# Reading an antibody interface on a monooxygenase

A glutamine on a target loop meets both chains of the starting antibody Fv, hydrogen bonding to a tyrosine from each. The target is an antibiotic biosynthesis monooxygenase from Chloroflexota, possibly one domain of it.

Target: MPAYGCYVKFTTQPGQRDALVEHLLSAAAFIEKAAGCELYIINTSPTEPESVWVTEVWRSQEEHDASLTIEGAQAAIKQVLPLLAGSPEKIDVLPVGGKGLSLA

Starting binder: VH: QVQLVQSGAEVKKPGASVKVSCKASGYIFTNSAIHWVRQAPGQRLEWMGWIALKKDKTRYSQKFQDRVTITRDTSTTTAYMELSSLRSEDTAVYYCALTWTENGPVIFYIWGQGTMVTVSS VL: DIVMTQSPDSLAVSLGERATINCKSSQSIREDYLGANNLAWYQQKPGQPPNLLIYWESVRESGVPDRFSGSGSGTDFTLTISSLQAEDVAVYYCHQGSSEPYTFGGGTKVEIK

A model of the two together, with the target as the first chain:
């Protein structure tokens, strides 16, 4: 199965950027136990104080999608929704290699 | 706290144009947008289009794209909606509404007070 | 266009009783990253602009009393007022913010029986 990656931009409601970062960092610790996650980096924007970017790489898109069904995932999503100003913007990519990745 | 204040009621004849203003006050995010939504008497709300307040980006509903122009003045944080070739069925209350992002989903967090536009001969 | 169909058109409910409003979208309004539905509910009292009650199907906007709740399954959505108060007399609209043109339901007028 091909590796799956995405760049995800969250835009928060006023004053909620740091709260979202806190939730995403907690999710990153939890996602370490999820099958197939190779990279999950939370970034803030130097120019847009309401924006948070996540860089993800998964062994497959199927494993990424399955992570939404692990115990606690839906409850975590429910905690994030009130912080968001809109849908996350997602760009799908197919990782082919590079430094920092161990795509087996 | 963000507030949206609209210009006053208008009475117009068929064939004329109307321009409604919507001034945003308070803190406005880089990605914020103003949407225009109208409501004819006894009818559902109808989305017309939107403009980003700090970027050069505008979208129109296909229904209105030939007659509506949405503009903004970044120095005053004011959006404008101009509807041309007015007909009696354009009689409605015109609302501006704010989203925190220009990209969906569209959730109208804050609404202006509304501007009644009456089109009659 | 995504058609939002509300039922009933009007509803008379005794004070303190439950009011239930239904809304159906003609196609999916789920965003593709979190799987959340882009559904909002607005309250509109006579002579006033709409006021946001619920977004993301079930998230209550700040300051909205907890007697208001939203739920849904698939393309079917529900606004519930668990104990109707006099100030809840209004027209309620569902709204999809998923794809242009963004569309509202036809509204449900709630009255005291």
């Amino acid at each position: 199965m091909p590796a799956y990656g995405c760049y995800v931009k969250f835009t928060t409601q006023p004053g909620q950027r740091d709260a979202l970062v806190e939730h995403l960092l907690s999710a990153a610790a939890f996602i370490e136990k999820a099958a197939g996650c190779e990279l999950y980096i939370i970034n803030t924007s130097p120019t847009e104080p309401e924006s948070v970017w996540v860089t993800e790489v998964w062994r497959s898109q199927e494993e990424h999608d399955a992570s939404l069904t692990i115990e606690g995932a839906q409850a975590a999503i429910k905690q994030v929704l009130p912080l968001l100003a809109g849908s996350p913007e997602k760009i799908d990519v197919l990782p082919v290699g590079g430094k920092g990745l161990s795509l087996a | 706290q963000v507030q949206l204040v609209q210009s006053g009621a208008e009475v117009k004849k068929p064939g004329a144009s109307v321009k409604v203003s919507c001034k945003a006050s308070g803190y406005i995010f880089t990605n914020s947008a103003i949407h225009w939504v109208r409501q004819a008497p006894g009818q559902r709300l109808e989305w017309m289009g939107w403009i980003a307040l700090k970027k050069d980006k505008t979208r129109y509903s296909q229904k209105f794209q030939d007659r509506v122009t949405i503009t903004r003045d970044t120095s005053t944080t004011t959006a404008y909606m101009e509807l041309s070739s007015l007909r009696s069925e354009d009689t409605a209350v015109y609302y501006c509404a704010l989203t925190w992002t220009e990209n969906g989903p569209v959730i109208f967090y804050i609404w202006g007070q509304g501007t009644m536009v009456t089109v009659s001969s | 266009d995504i058609v939002m169909t509300q039922s009933p058109d009007s509803l008379a409910v005794s004070l303190g009783e439950r009011a239930t409003i239904n809304c159906k979208s003609s196609q999916s309004i789920r965003e593709d990253y979190l799987g959340a539905n882009n559904l909002a509910w607005y309250q509109q009292k006579p002579g006033q602009p709409p006021n946001l009650l619920i977004y993301w199907e079930s998230v209550r906007e700040s300051g909205v009393p907890d007697r208001f709740s939203g739920s849904g399954s698939g393309t079917d959505f529900t606004l519930t007022i668990s104990s109707l108060q006099a100030e809840d007399v209004a027209v309620y609209y569902c709204h999809q913010g998923s794809s242009e043109p963004y569309t509202f339901g036809g509204g449900t007028k709630v009255e005291i029986k």

All structures and all verdicts on binding are computed, not measured. Numbering is sequential along each chain, and every candidate is built on the running best.

## Aromatic anchors and their neighbours

The first candidate combines heavy-chain Y109V and light-chain Y33W. Y109 hydrogen bonds to target Q13 and the L84 backbone; Y33 lies against target V8, F10, P88 and K90 and hydrogen bonds to E56. Predicted call: far worse. No reliable binding geometry emerges. Valine shortens one reach while tryptophan may crowd the other site, and either could be responsible.

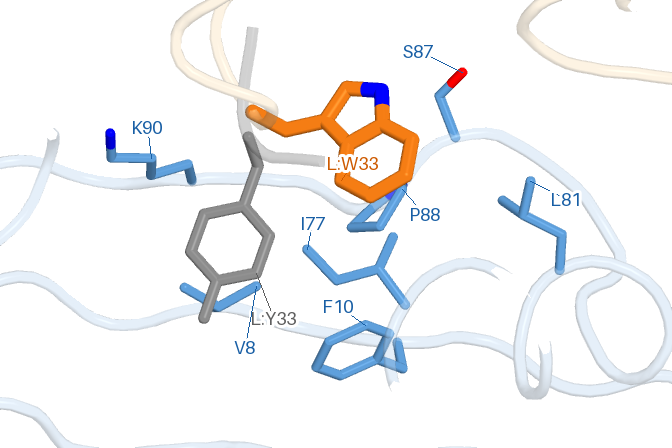
Light-chain Y33W near target V8, F10, P88 and K90, with the old side chain gray, the new one orange and target residues blue. In every panel, a dashed line is a polar contact in that particular model; the text goes by what most predictions agree on, which may be fewer bonds.

Next come heavy-chain W100T and light-chain L34I. W100 covers target Q13, P14 and A85, while L34 touches target I77 and P88. By the model's reckoning, this variant is a much weaker binder than the running best. Its placement is uncertain, perhaps because threonine covers so much less surface than tryptophan.

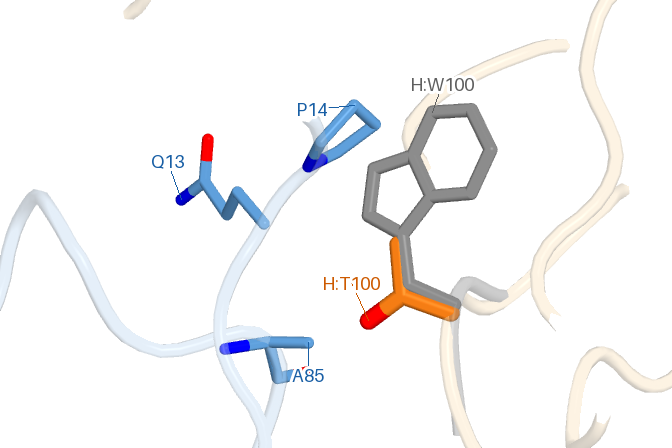
Heavy-chain W100T, laid onto the earlier pose, near target Q13, P14 and A85.

Heavy-chain W100D and light-chain L34W replace the same two contact residues. The variant is expected to fall far short of the running best, and again has no dependable placement. Aspartate plausibly puts charge against a surface that prefers carbon, and tryptophan may overfill leucine's space.

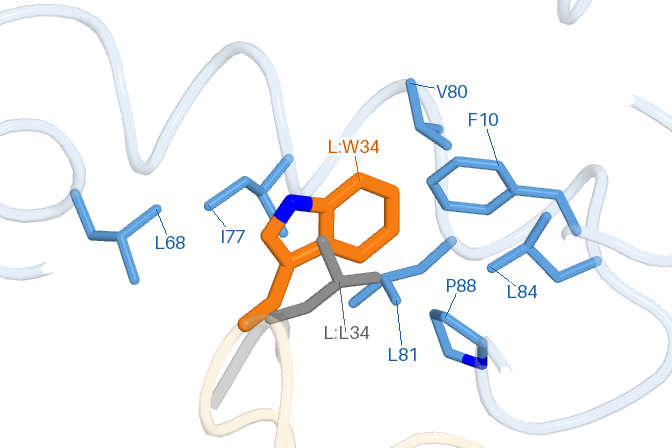
Light-chain L34W among target F10, I77, L81, L84 and P88.

## Loop backbones and the helix edge

Heavy-chain G104P alters a residue that hydrogen bonds, backbone to backbone, with target S87. Light-chain D32E alters one without steady target contact. With both applied, binding is presumably enhanced. P104 keeps that bond and adds another from its backbone to S87, while E32 stays uninvolved. Proline may brace the loop, although its effect is not isolated. Both changes carry forward.

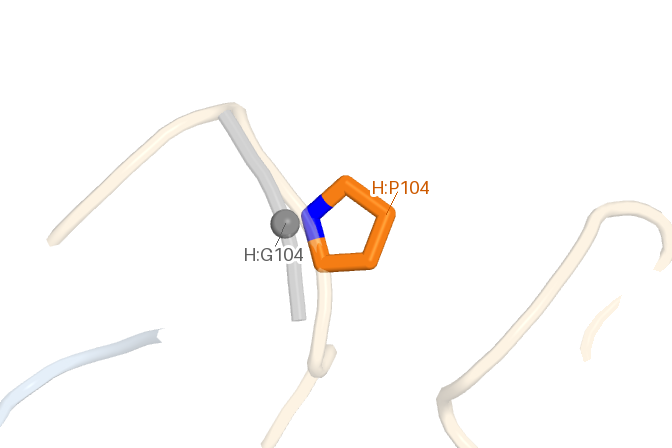
Heavy-chain G104P, with no target residue close enough to draw.

Now consider light-chain Y55H and W56H. Y55 hydrogen bonds to target Q13 and the P82 backbone; W56 bonds to the target L81 backbone and rests against L81 and G86. Compared with the running best, this binder shows a large predicted loss of affinity. H55 only grazes the target, and H56 retains just the L81 contact. The smaller rings apparently cannot span the same gaps.

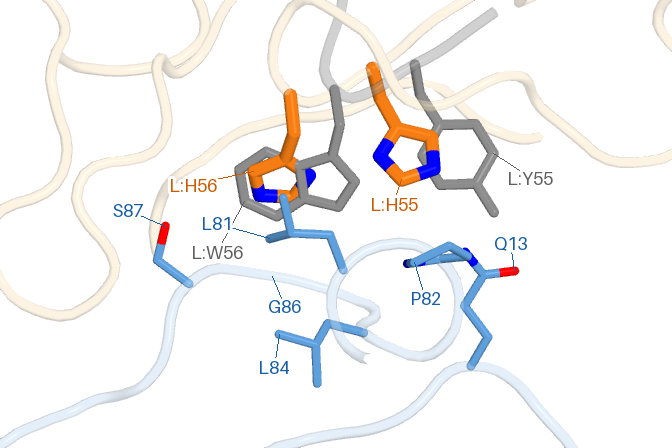
Light-chain Y55H and W56H near target Q13, L81, P82 and G86.

Heavy-chain T101Q and light-chain A36I enlarge residues touching target A85 and L81, respectively. Predicted call: worse. Q101 reaches target G86 and bonds to the S87 backbone, and I36 still meets L81. However, heavy-chain P104 loses its backbone pairing with S87, and heavy-chain N103 its bond to target E89. Added bulk may displace the loop, so a new hydrogen bond need not be a net gain.

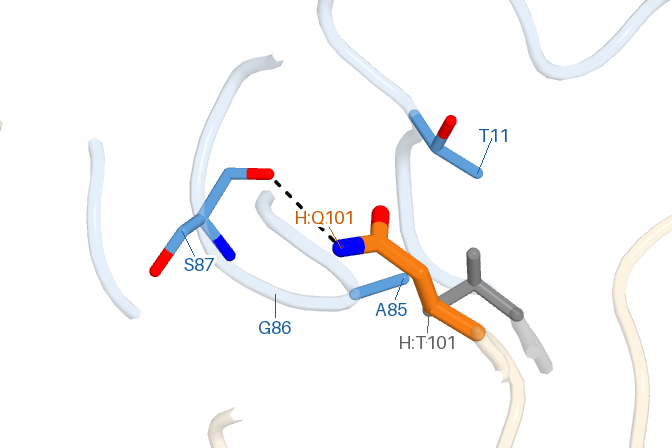
Heavy-chain T101Q near target A85, G86 and S87.

## Heavy-chain CDR1 beside target P14 and E50

Heavy-chain F29W replaces a ring touching target Q13, P14 and E50, and light-chain Y33R replaces the ring against target V8, F10, P88 and K90. The model rates this variant a much weaker binder than the running best. W29 still finds P14, P49 and E50, but R33 merely brushes S87 and P88. Losing the aromatic contact at position 33 is the likelier cause.

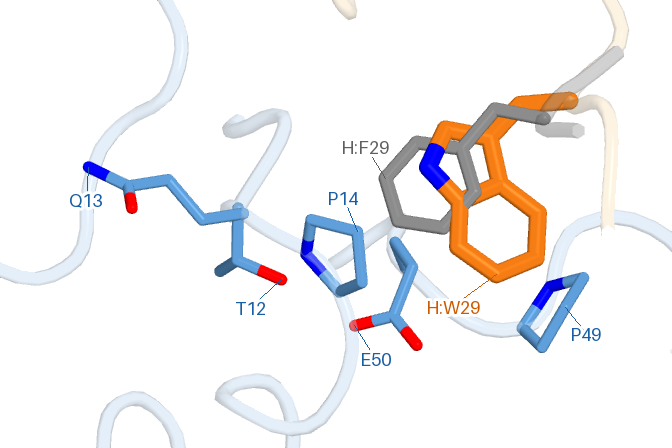
Heavy-chain F29W near target Q13, P14, P49 and E50.

Heavy-chain F29V shrinks that same phenylalanine, and heavy-chain W100M replaces the tryptophan on target P14 and A85. The variant is expected to fall short of the running best. V29 keeps P14 and E50, M100 touches Q13, P14 and A85, and heavy-chain Y27 gains contacts. Yet heavy-chain P104 loses its backbone pairing with target S87, so flexible methionine may support the loop less well.

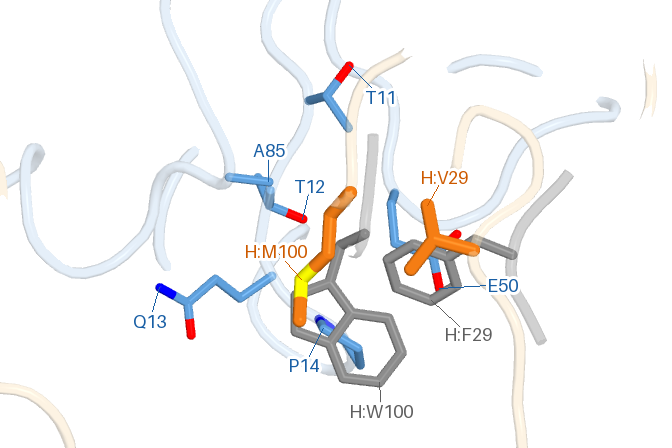
Heavy-chain W100M and F29V near target Q13, P14, E50 and A85.

Heavy-chain F29S again removes the ring from target Q13, P14 and E50, while heavy-chain S32Y enlarges a residue without steady contact. Binding is presumably enhanced. S29 hydrogen bonds to E50, and Y32 lightly touches P14 and E50. A hydroxyl may suit this acidic edge, with tyrosine perhaps filling vacated space. The pair carries forward.

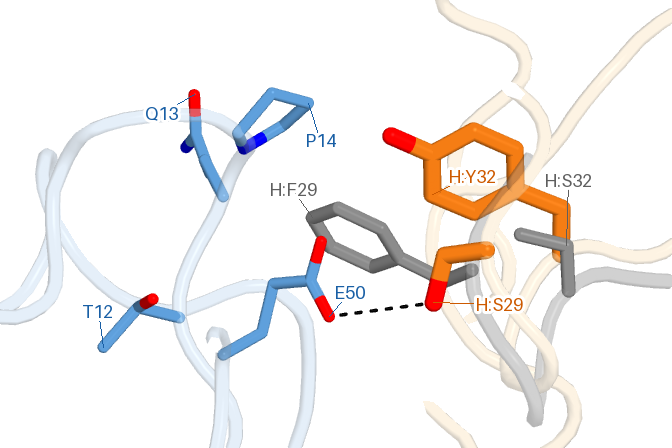
Heavy-chain F29S and S32Y near target Q13, P14 and E50.

## The light chain around target L81

Light-chain W56V and V59I alter residues resting on target L81 and, for V59, P82 as well. Against the running best, this binder shows a large predicted loss of affinity. The model cannot place it reliably. Removing the broad indole ring seems more disruptive than adding one carbon at position 59.

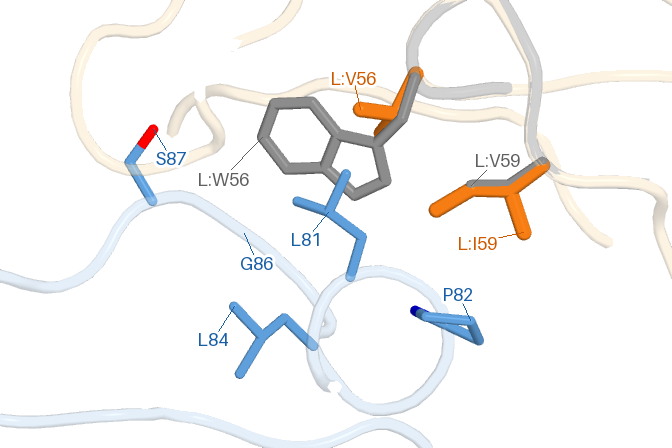
Light-chain V59I and W56V, laid onto the earlier pose, near target L81, P82 and G86.

Heavy-chain Y32W enlarges the ring grazing target P14 and E50, and light-chain W56I replaces the ring on target L81. Predicted call: far worse. No convincing complex forms in the model. Hydrophobicity alone may be insufficient at position 56, though W32 could contribute.

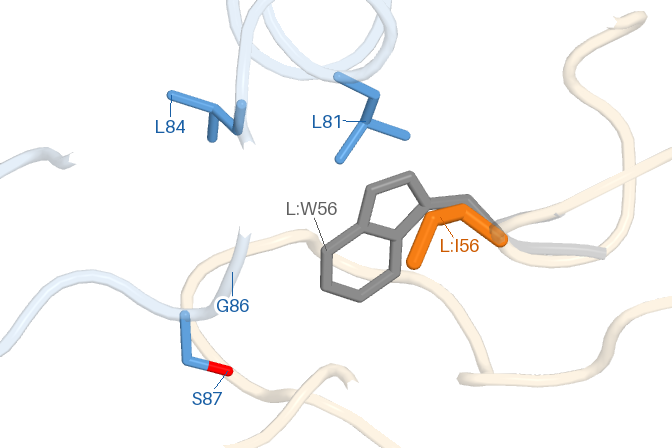
Light-chain W56I, laid onto the earlier pose, near target L81, G86 and S87.

Light-chain L34V shortens a leucine now nestled among target I77, L81, L84 and P88, and light-chain W56T replaces the tryptophan on L81. By the model's reckoning, the variant binds much more weakly than the running best. Its position is unresolved, plausibly because both changes withdraw cover from one hydrophobic patch.

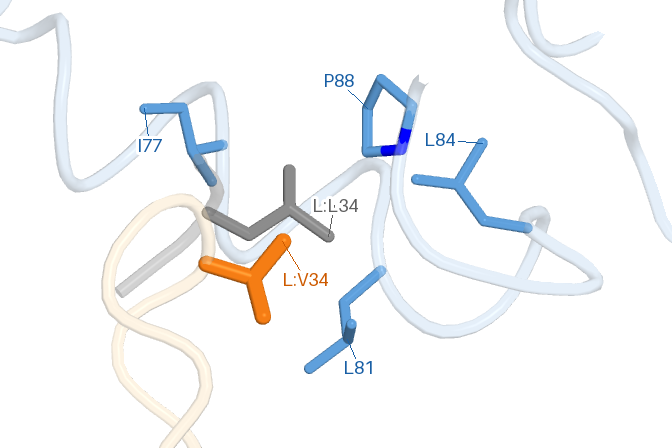
Light-chain L34V among target I77, L81, L84 and P88.

## Around target Q13 and S87

Heavy-chain P105G removes a ring touching target G86 and S87. Heavy-chain Y109F removes the hydroxyl bonded to target Q13. The variant is expected to surpass the running best. G105 barely meets the target, while F109 still leans on Q13. Heavy-chain T101 gains contact with target T11, and heavy-chain N103 with target E89. Glycine may let the loop settle, and the hydroxyl appears dispensable. Both changes carry forward.

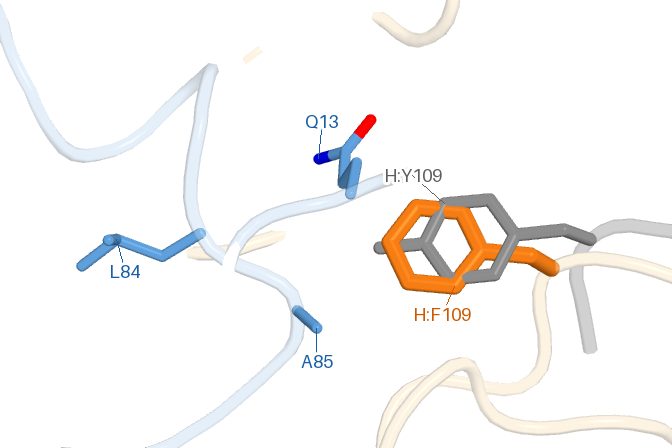
Heavy-chain Y109F near target Q13, L84 and A85.

Heavy-chain Y27E alters a residue grazing target P49 and E50, while light-chain Y55V removes hydrogen bonds to target Q13 and the P82 backbone. Binding is presumably about maintained, and the running best stays. Neither new residue makes steady contact, and the backbone pairing with target S87 shifts from heavy-chain P104 to G105. Y55 looks replaceable, which points toward W56H as the costlier of the earlier histidine changes.

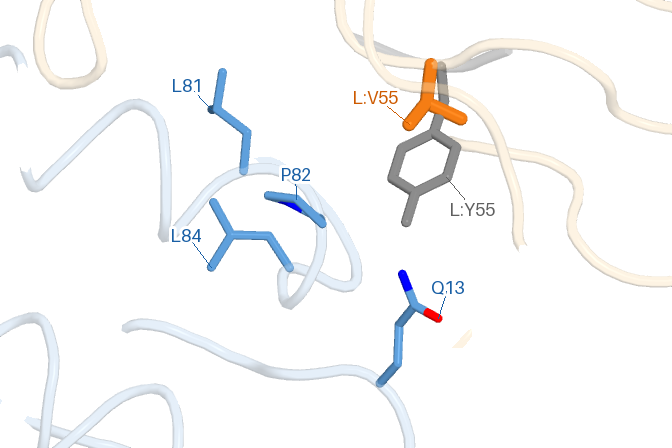
Light-chain Y55V near target Q13, L81, P82 and L84.

## The hydrophobic patch and its margins

Light-chain L34I reshapes the side chain among target I77, L81, L84 and P88, and light-chain V59M lengthens the one on target P82. Relative to the running best, this binder shows a large predicted loss of affinity. It docks differently: I34 touches I77 and bonds through its backbone to target Q74, which M59 also contacts. Leucine's particular branching may matter, though methionine could also drive the shift.

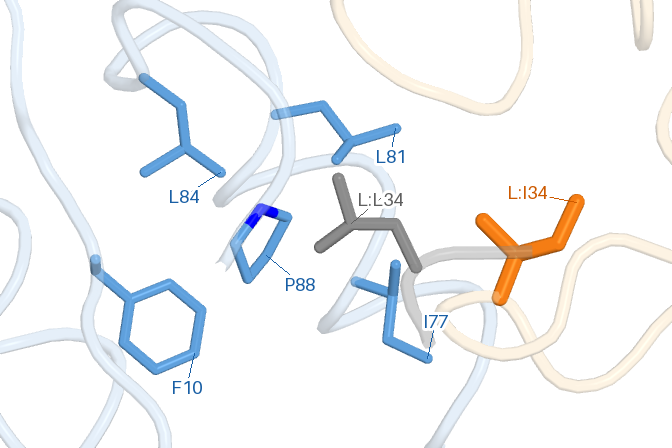
Light-chain L34I near target I77, L81, L84 and P88.

Heavy-chain T101N replaces a residue on target T11 and A85, and light-chain E31T one on target S87 and P88. Predicted call: worse. N101 keeps both contacts, but T31 only skims S87. Heavy-chain P104 loses its backbone pairing, and light-chain L34 leaves target L81 and L84. These losses probably outweigh new hydrogen bonds from heavy-chain CDR1.

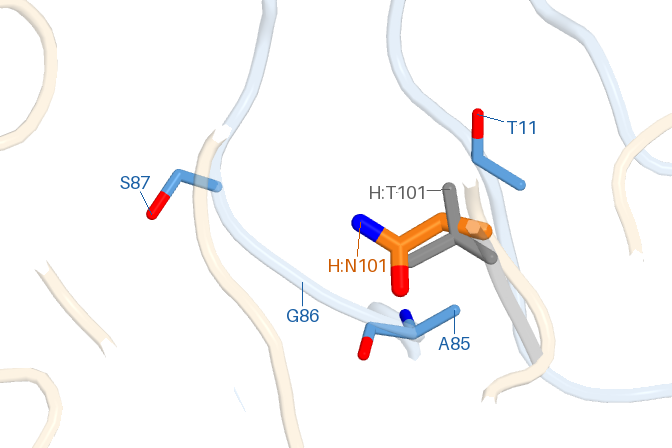
Heavy-chain T101N near target T11, A85, G86 and S87.

Heavy-chain Y27R alters the tyrosine grazing target P49 and E50, and heavy-chain N31S shortens a residue touching target T11. The model rates the variant about as good a binder as the running best, which stays. Neither replacement holds a steady contact, suggesting that these margins contribute little.

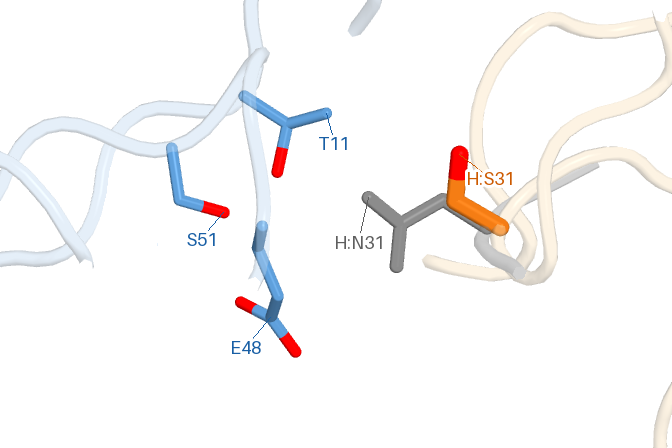
Heavy-chain N31S near target T11, E48 and S51.

## What the target asks of a binder

The overall best carries heavy-chain F29S, S32Y, G104P, P105G and Y109F, plus light-chain D32E. It is predicted to bind far better than the start, with a confidently modelled interface.

Final binder: VH: QVQLVQSGAEVKKPGASVKVSCKASGYISTNYAIHWVRQAPGQRLEWMGWIALKKDKTRYSQKFQDRVTITRDTSTTTAYMELSSLRSEDTAVYYCALTWTENPGVIFFIWGQGTMVTVSS VL: DIVMTQSPDSLAVSLGERATINCKSSQSIREEYLGANNLAWYQQKPGQPPNLLIYWESVRESGVPDRFSGSGSGTDFTLTISSLQAEDVAVYYCHQGSSEPYTFGGGTKVEIK

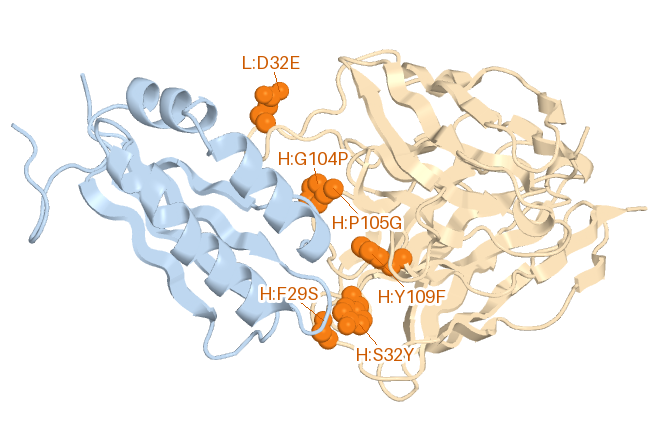
The whole final complex, target pale blue and binder pale orange, with side chains that differ from the start as orange spheres.

Because changes come in pairs, single-position lessons remain inferences. In the light chain, the predictions favor tyrosine at 33, against target V8 and F10 and bonded to E56; leucine at 34, among target I77, L81, L84 and P88; and tryptophan at 56, covering target L81 and bonding to its backbone.

In the heavy chain, they favor tryptophan at 100 over target Q13, P14 and A85, compact threonine at 101, and phenylalanine at 109 against Q13. Proline at 104 with glycine at 105 suits backbone pairing with target S87, while serine at 29 with tyrosine at 32 suits the edge near target E50.

Heavy-chain 27 and 31 and light-chain 55 appear tolerant. The predictions argue against shrinking either tryptophan, replacing light-chain Y33 or L34, or adding peripheral contacts at the expense of the backbone pairing with target S87.